Interviewer: The surface this nanobody covers is an exposed strand and the neighbouring helices of a PqqD family protein from an unclassified Sphingomonas.

The target is: MTQTIAAETLLSASPDAIMSDVDGEIMLICVTSGRYYGLDAVGSEIWRRLQEPIRFADLAQALKSHFRGDGSIIEREASDFVSKLADRGLVTSA

The starting binder is: DVQLQASGGGSVQAGGSLRLSCVASQNIFIFYDMGWYRQVPGSQRERVALIFRSVTEYAGSVEGRFTISRDNAKNSIYLQMNNLKPEDSAVYYCRAARGRDYWGQGTQVTVSS

Predicted starting complex, target first:
Amino acid sequence: MTQTIAAETLLSASPDAIMSDVDGEIMLICVTSGRYYGLDAVGSEIWRRLQEPIRFADLAQALKSHFRGDGSIIEREASDFVSKLADRGLVTSA
Amino acid sequence: DVQLQASGGGSVQAGGSLRLSCVASQNIFIFYDMGWYRQVPGSQRERVALIFRSVTEYAGSVEGRFTISRDNAKNSIYLQMNNLKPEDSAVYYCRAARGRDYWGQGTQVTVSS
Repeated sequence: MTQTIAAETLLSASPDAIMSDVDGEIMLICVTSGRYYGLDAVGSEIWRRLQEPIRFADLAQALKSHFRGDGSIIEREASDFVSKLADRGLVTSA
Repeated sequence: DVQLQASGGGSVQAGGSLRLSCVASQNIFIFYDMGWYRQVPGSQRERVALIFRSVTEYAGSVEGRFTISRDNAKNSIYLQMNNLKPEDSAVYYCRAARGRDYWGQGTQVTVSS
């Protein structure tokens, strides 16, 4: 199982993900699975940056600039987040 | 090894609420996918709610009535179940996963009409 996203991979929110914003925290419904998702403040920040296509390297850099902490941990957490949402049809990659 | 203890099940009338709790033997919630499954006799366990990283995920069948949460200070996750229906009756199991699965013992939820 590979959790690593290549730096040049172009990522964006899937059109199958219907978003609702409740007090700054995002809820998603996947139209193909019928499952729904809540995102906390960190997950919502990542999701907002996926509304337009973005390379993973650029996403990771933006998150490192936005959050305090170890940059390698931030990058790994971002890769895991994106991979799990992609597996669920919420993020597309190219 | 991680040990999980689930509690909070019981009997309620339709429209009622219950809150399930699952306590882990050690602080692992940041590193594990945690969640609740339910099972009726003769069926496979159904994935009800998961919490992983900054994401919660729910089965469509629970229709916004359930909320999973965690309290890292108590090494616990919870399932708040509102507006319960008879079809929610099942044994509920908590699960922690990272490479391998750890399961709690079940707690019975019975919803009468």

How do they meet?

Designer: The binder's CDR2 pairs its backbone with target Tyr36, Gly38 and Asp40, and reaches across to target Phe81, Lys84 and Arg88. Numbering is sequential, not by an antibody scheme. All structures and outcomes here are computed, with nothing measured in a lab.

Interviewer: Binder Arg53 forms salt bridges with target Glu77 and Asp80. What's the binding outcome of R53K?

Designer: A predicted improvement, so this becomes the current lead. Lysine touches both acids but bridges only to Glu77. Perhaps its slimmer tip fits more easily.

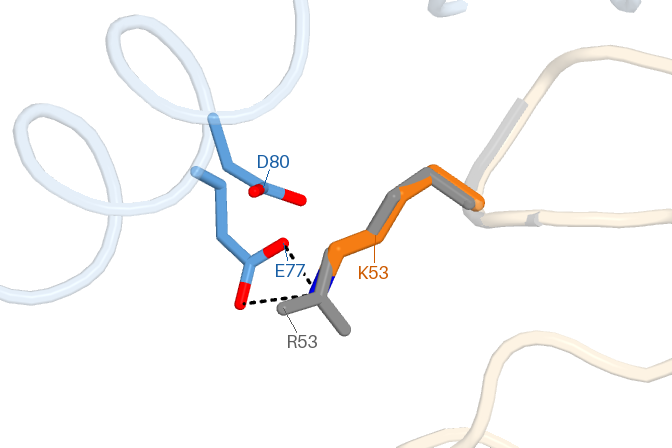
R53K beside target Glu77 and Asp80, with the old side chain gray, the new one orange and target residues blue. Dashes in these pictures mark polar contacts in a single prediction; some don't hold up in repeat predictions, and the text doesn't count them.

Interviewer: Suppose someone swaps in K53S, giving up that bridge to target Glu77. Is that an upgrade?

Designer: Yes, a predicted upgrade, and it is kept. Serine hydrogen-bonds to target Asp80, suggesting that a compact fit against this helix matters more than charge pairing.

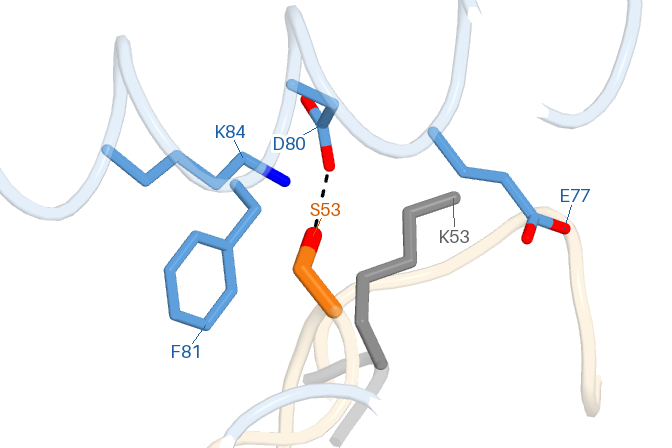
K53S near target Glu77, Asp80, Phe81 and Lys84.

Interviewer: Binder Ser53 bonds to target Asp80, and binder Ser54 to target Asp40. Would S53T with S54P tighten or loosen the grip?

Designer: Loosen it greatly, in the prediction, with no reliable placement of the binder. Proline lacks both a backbone NH and a hydroxyl, which could disrupt the Asp40 bonds, though threonine may contribute.

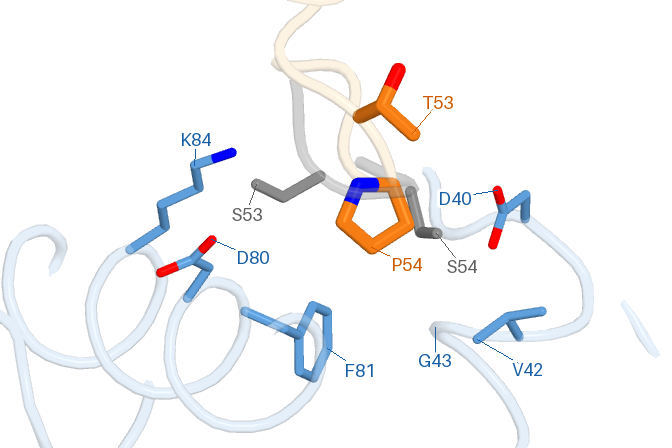
S53T and S54P near target Asp40, Val42, Asp80 and Phe81.

Interviewer: Binder Asp33 bridges to target Lys84, and binder Thr56 bonds to target Gly38. How do D33T and T56V affect the bound state?

Designer: The modelled complex is strongly destabilised, its arrangement uncertain. Losing the charge, the hydroxyl at 56, or both could be responsible.

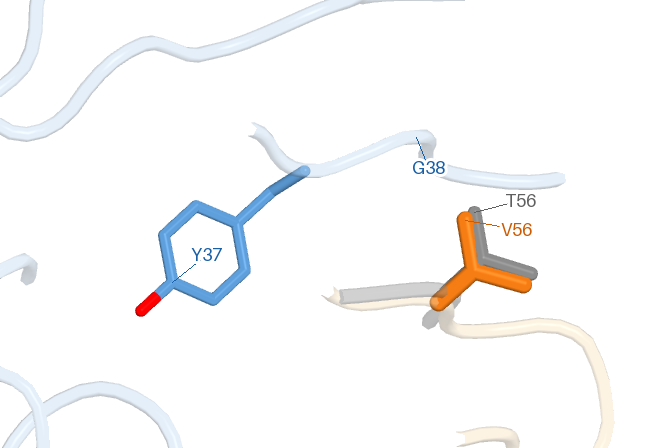
T56V laid onto the earlier pose, beside target Tyr37 and Gly38.

Interviewer: Binder Phe29 has no lasting contact, while binder Phe52 rests against target Lys84 and Arg88. How does the F29L, F52W mutant compare with the current lead?

Designer: It outperforms it in predicted affinity, and both replacements stay. Tryptophan additionally reaches target Tyr37, Phe81 and Leu85. Some contacts elsewhere go, including binder Ser53's bond to target Asp80. The larger ring plausibly fills this hydrophobic patch better, but its effect isn't separated from F29L.

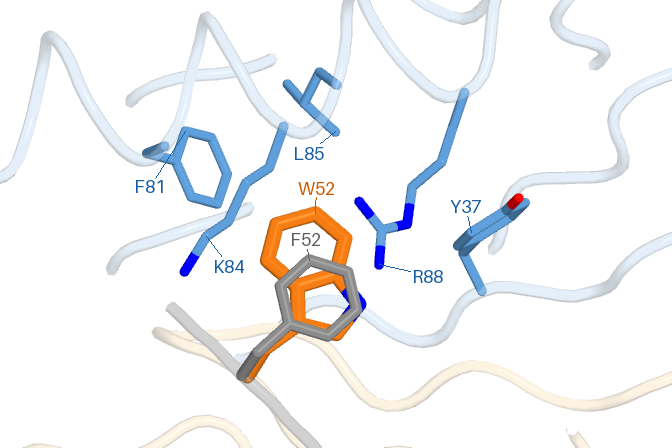
F52W among target Tyr37, Phe81, Lys84, Leu85 and Arg88.

Interviewer: Binder Leu50 grazes target Arg88, while binder Ser54 bonds to target Asp40 and touches Val42. What comes of L50R with S54T?

Designer: A large reduction in predicted binding, without a dependable complex. Arginine might repel target Arg88, or threonine's methyl might crowd the backbone pairing.

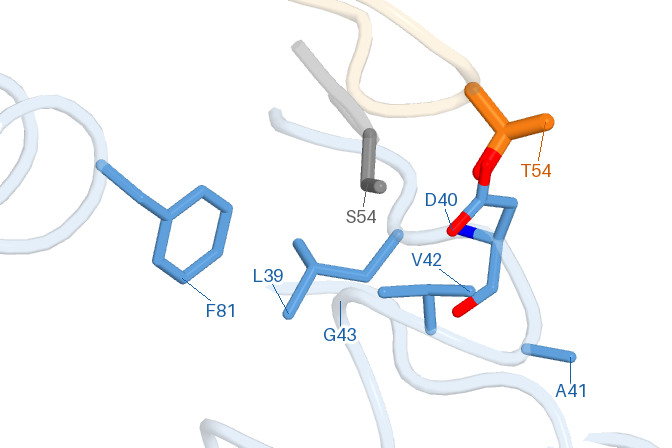
S54T laid onto the earlier pose, near target Asp40 and Val42.

Interviewer: Binder Ser53 now just brushes target Phe81. Would S53Y be an upgrade?

Designer: No, a steep predicted downgrade. Yet tyrosine bonds to target Asp80 and lies against Phe81 and Lys84, so the contacts don't explain it. A rigid ring may be hard to accommodate here.

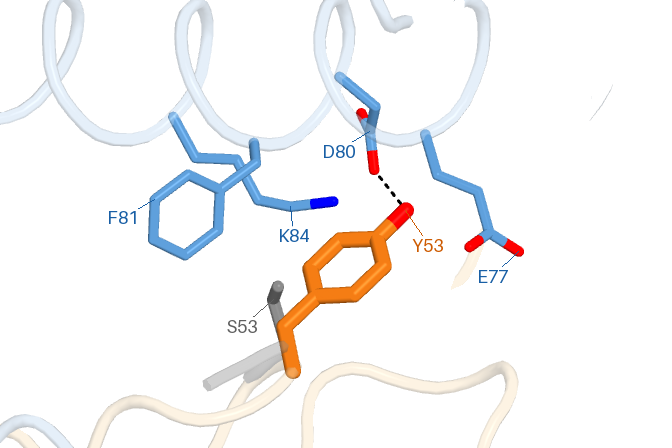
S53Y near target Asp80, Phe81 and Lys84.

Interviewer: Binder Val55 nestles among target Tyr37, Leu39 and Phe81. Would V55T tighten or loosen the hold?

Designer: Loosen it, the prediction says. Threonine keeps Tyr37 and Leu39 but loses Phe81. Its shape resembles valine's, so the likely cost is a hydroxyl in an oily pocket.

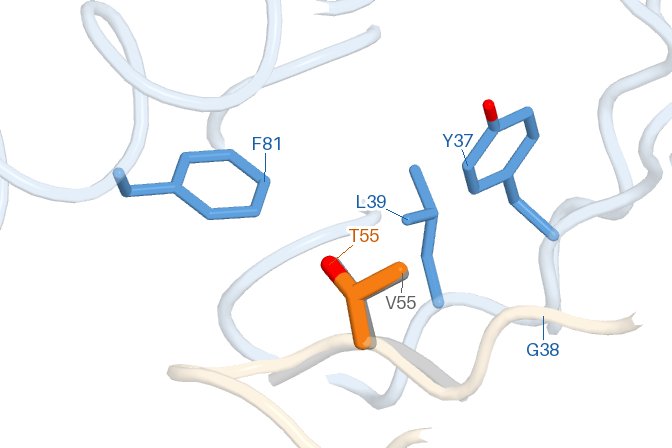
V55T among target Tyr37, Leu39 and Phe81.

Interviewer: Binder Asp33 pairs with target Lys84, and binder Tyr58 meets target Tyr36 through backbone bonding and packing. What impact do D33Y and Y58E have on the bound state?

Designer: It is heavily destabilised in the model, and no clear docking emerges. Either the lost salt bridge or the lost aromatic packing could matter.

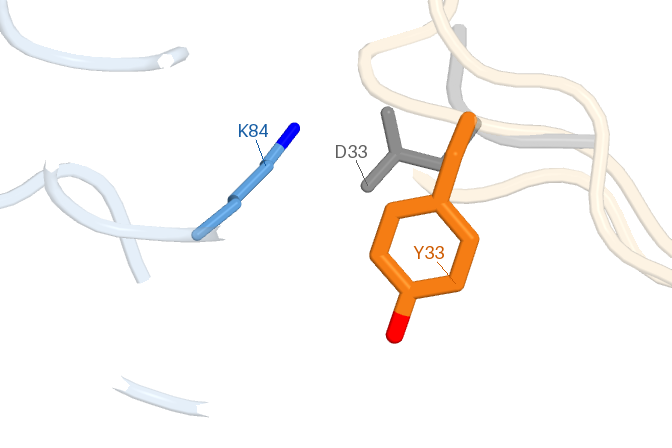
D33Y laid onto the earlier pose, beside target Lys84.

Interviewer: Binder Trp52 covers the patch around target Phe81, which binder Ser53 skims. How does W52F with S53L compare with the current lead?

Designer: It falls far short in expected affinity, with no trustworthy placement. Earlier leads dock with phenylalanine at 52, so the smaller ring is probably not the whole story, and leucine may add crowding.

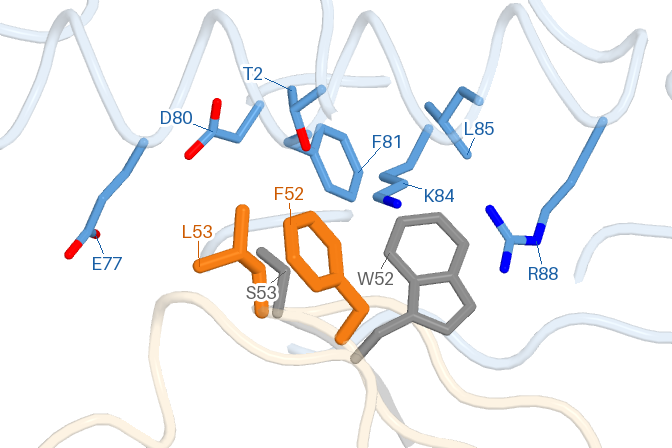
W52F and S53L near target Asp80, Phe81, Lys84 and Arg88.

Interviewer: Binder Tyr32 and Met34, in CDR1, make no consistent target contact. What's the outcome of Y32D with M34V?

Designer: An improvement in predicted binding, and both carry forward. Binder Asp32 only just reaches target Lys84, while binder Val34 has no stable contact. Charge attraction or a better-seated loop could help, but the contacts don't settle it.

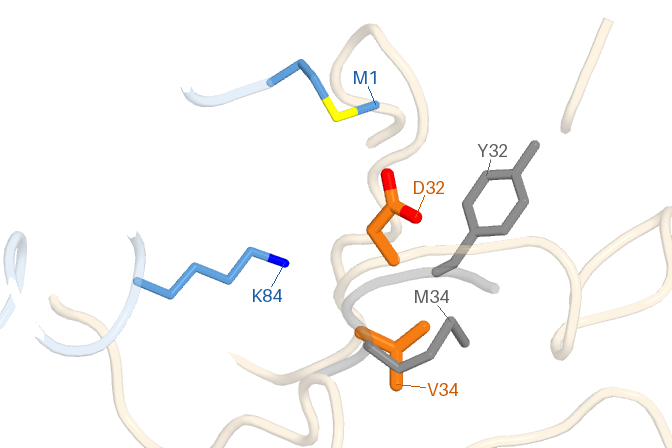
Y32D and M34V with target Met1 and Lys84.

Interviewer: Binder Trp52 fills the hydrophobic patch, and binder Glu57 bridges to target Arg35 and Arg88. Suppose W52L and E57D go in. An upgrade?

Designer: No, a major computed downgrade, leaving the pose unresolved. Both side chains shrink, so leucine may cover too little and aspartate may not reach the arginines.

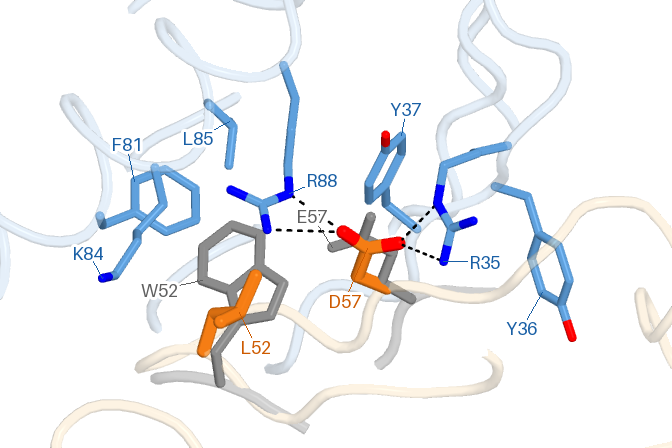
W52L and E57D near target Arg35, Tyr37, Phe81 and Arg88.

Interviewer: With binder Trp52 on that patch and binder Ser54 bonded to target Asp40, would W52K plus S54T tighten or loosen the grip?

Designer: Loosen it sharply, by prediction, and no convincing complex forms. Lysine would bring positive charge near target Lys84 and Arg88. However, S54T also appears in an earlier losing pair, so either could be responsible.

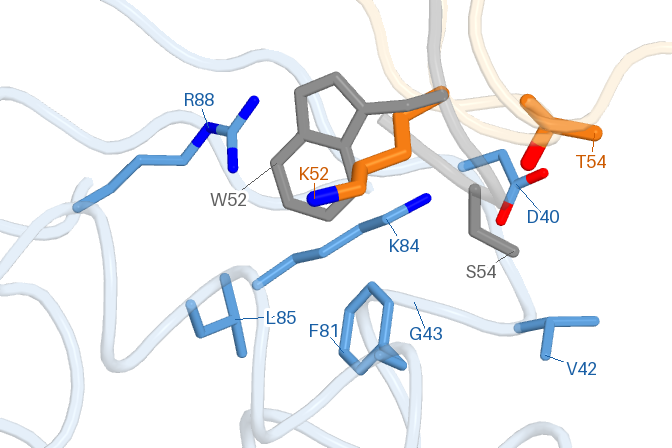
W52K and S54T laid onto the earlier pose, near target Asp40, Phe81, Lys84 and Arg88.

Interviewer: In the current lead, binder Asp33 no longer holds a steady contact. How would you characterise the impact of D33I?

Designer: The modelled bound state is severely destabilised, with no settled orientation. Direct contacts don't account for that. Aspartate may support the loop's shape or complement the target's nearby positive charge.

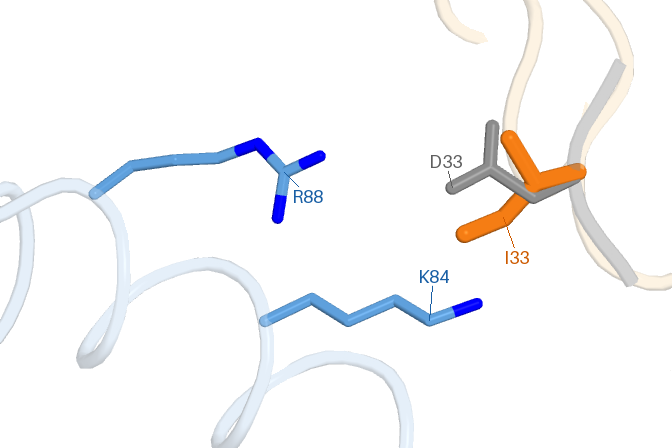
D33I laid onto the earlier pose, near target Lys84 and Arg88.

Interviewer: Binder Thr56 pairs backbone to backbone with target Gly38. How does the T56N mutant compare?

Designer: It matches the current lead closely in predicted affinity, so threonine stays. Asparagine keeps the same bond, which presumably needs no particular side chain.

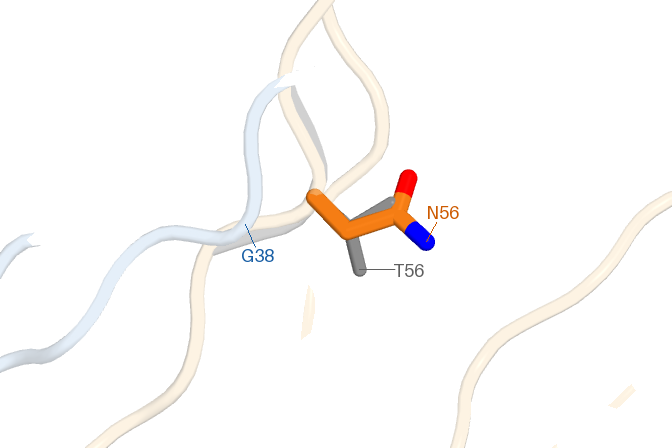
T56N beside target Gly38.

Interviewer: And what's the outcome of T56R, at that same contact with target Gly38?

Designer: No meaningful shift in expected binding, and the lead is unchanged. The backbone bond persists, suggesting that even a long, charged side chain can point clear of the target.

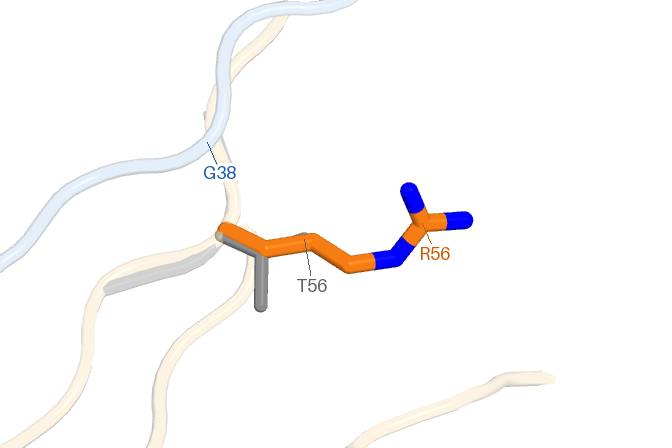
T56R beside target Gly38.

Interviewer: Binder Val55 still sits against target Tyr37, Leu39 and Phe81. Would swapping in V55I be an upgrade?

Designer: No, a predicted downgrade. Isoleucine retains those contacts and adds target Leu85, so lost packing isn't the explanation. Since threonine also fares worse, the pocket seems to prefer something both nonpolar and valine-sized.

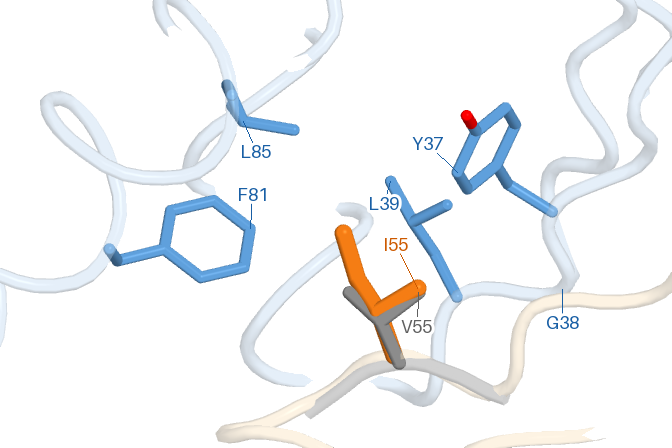
V55I among target Tyr37, Leu39, Phe81 and Leu85.

Interviewer: Which design comes out best overall?

Designer: The one carrying F29L, Y32D, M34V, F52W and R53S, the last reached by way of lysine. It is predicted to bind far better than the start, with a confidently modelled interface.

Its sequence is: DVQLQASGGGSVQAGGSLRLSCVASQNILIFDDVGWYRQVPGSQRERVALIWSSVTEYAGSVEGRFTISRDNAKNSIYLQMNNLKPEDSAVYYCRAARGRDYWGQGTQVTVSS

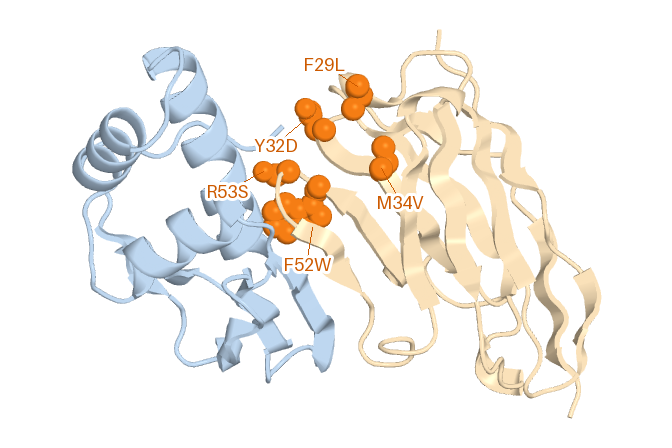
The final complex, with the target pale blue, the binder pale orange and side chains that differ from the start as orange spheres.

Interviewer: So what does this target want from a binder?

Designer: The predictions favor backbone pairing from binder Ser54, Thr56 and Tyr58 to target Asp40, Gly38 and Tyr36, respectively. Alongside that, they favor a broad aromatic at binder 52 and valine at 55 over target Tyr37 and Phe81, with glutamate at binder 57 reaching target Arg35 and Arg88. Binder 53 does best as a small serine, 56 tolerates other polar side chains, and an acidic CDR1 appears to suit the region around target Lys84.

On the binder, they argue against bulk at 53, a larger or polar residue at 55, and replacing Asp33. Shrinking Trp52 or Glu57 and altering Leu50, Ser54 or Tyr58 also look risky, though that evidence comes only from paired replacements.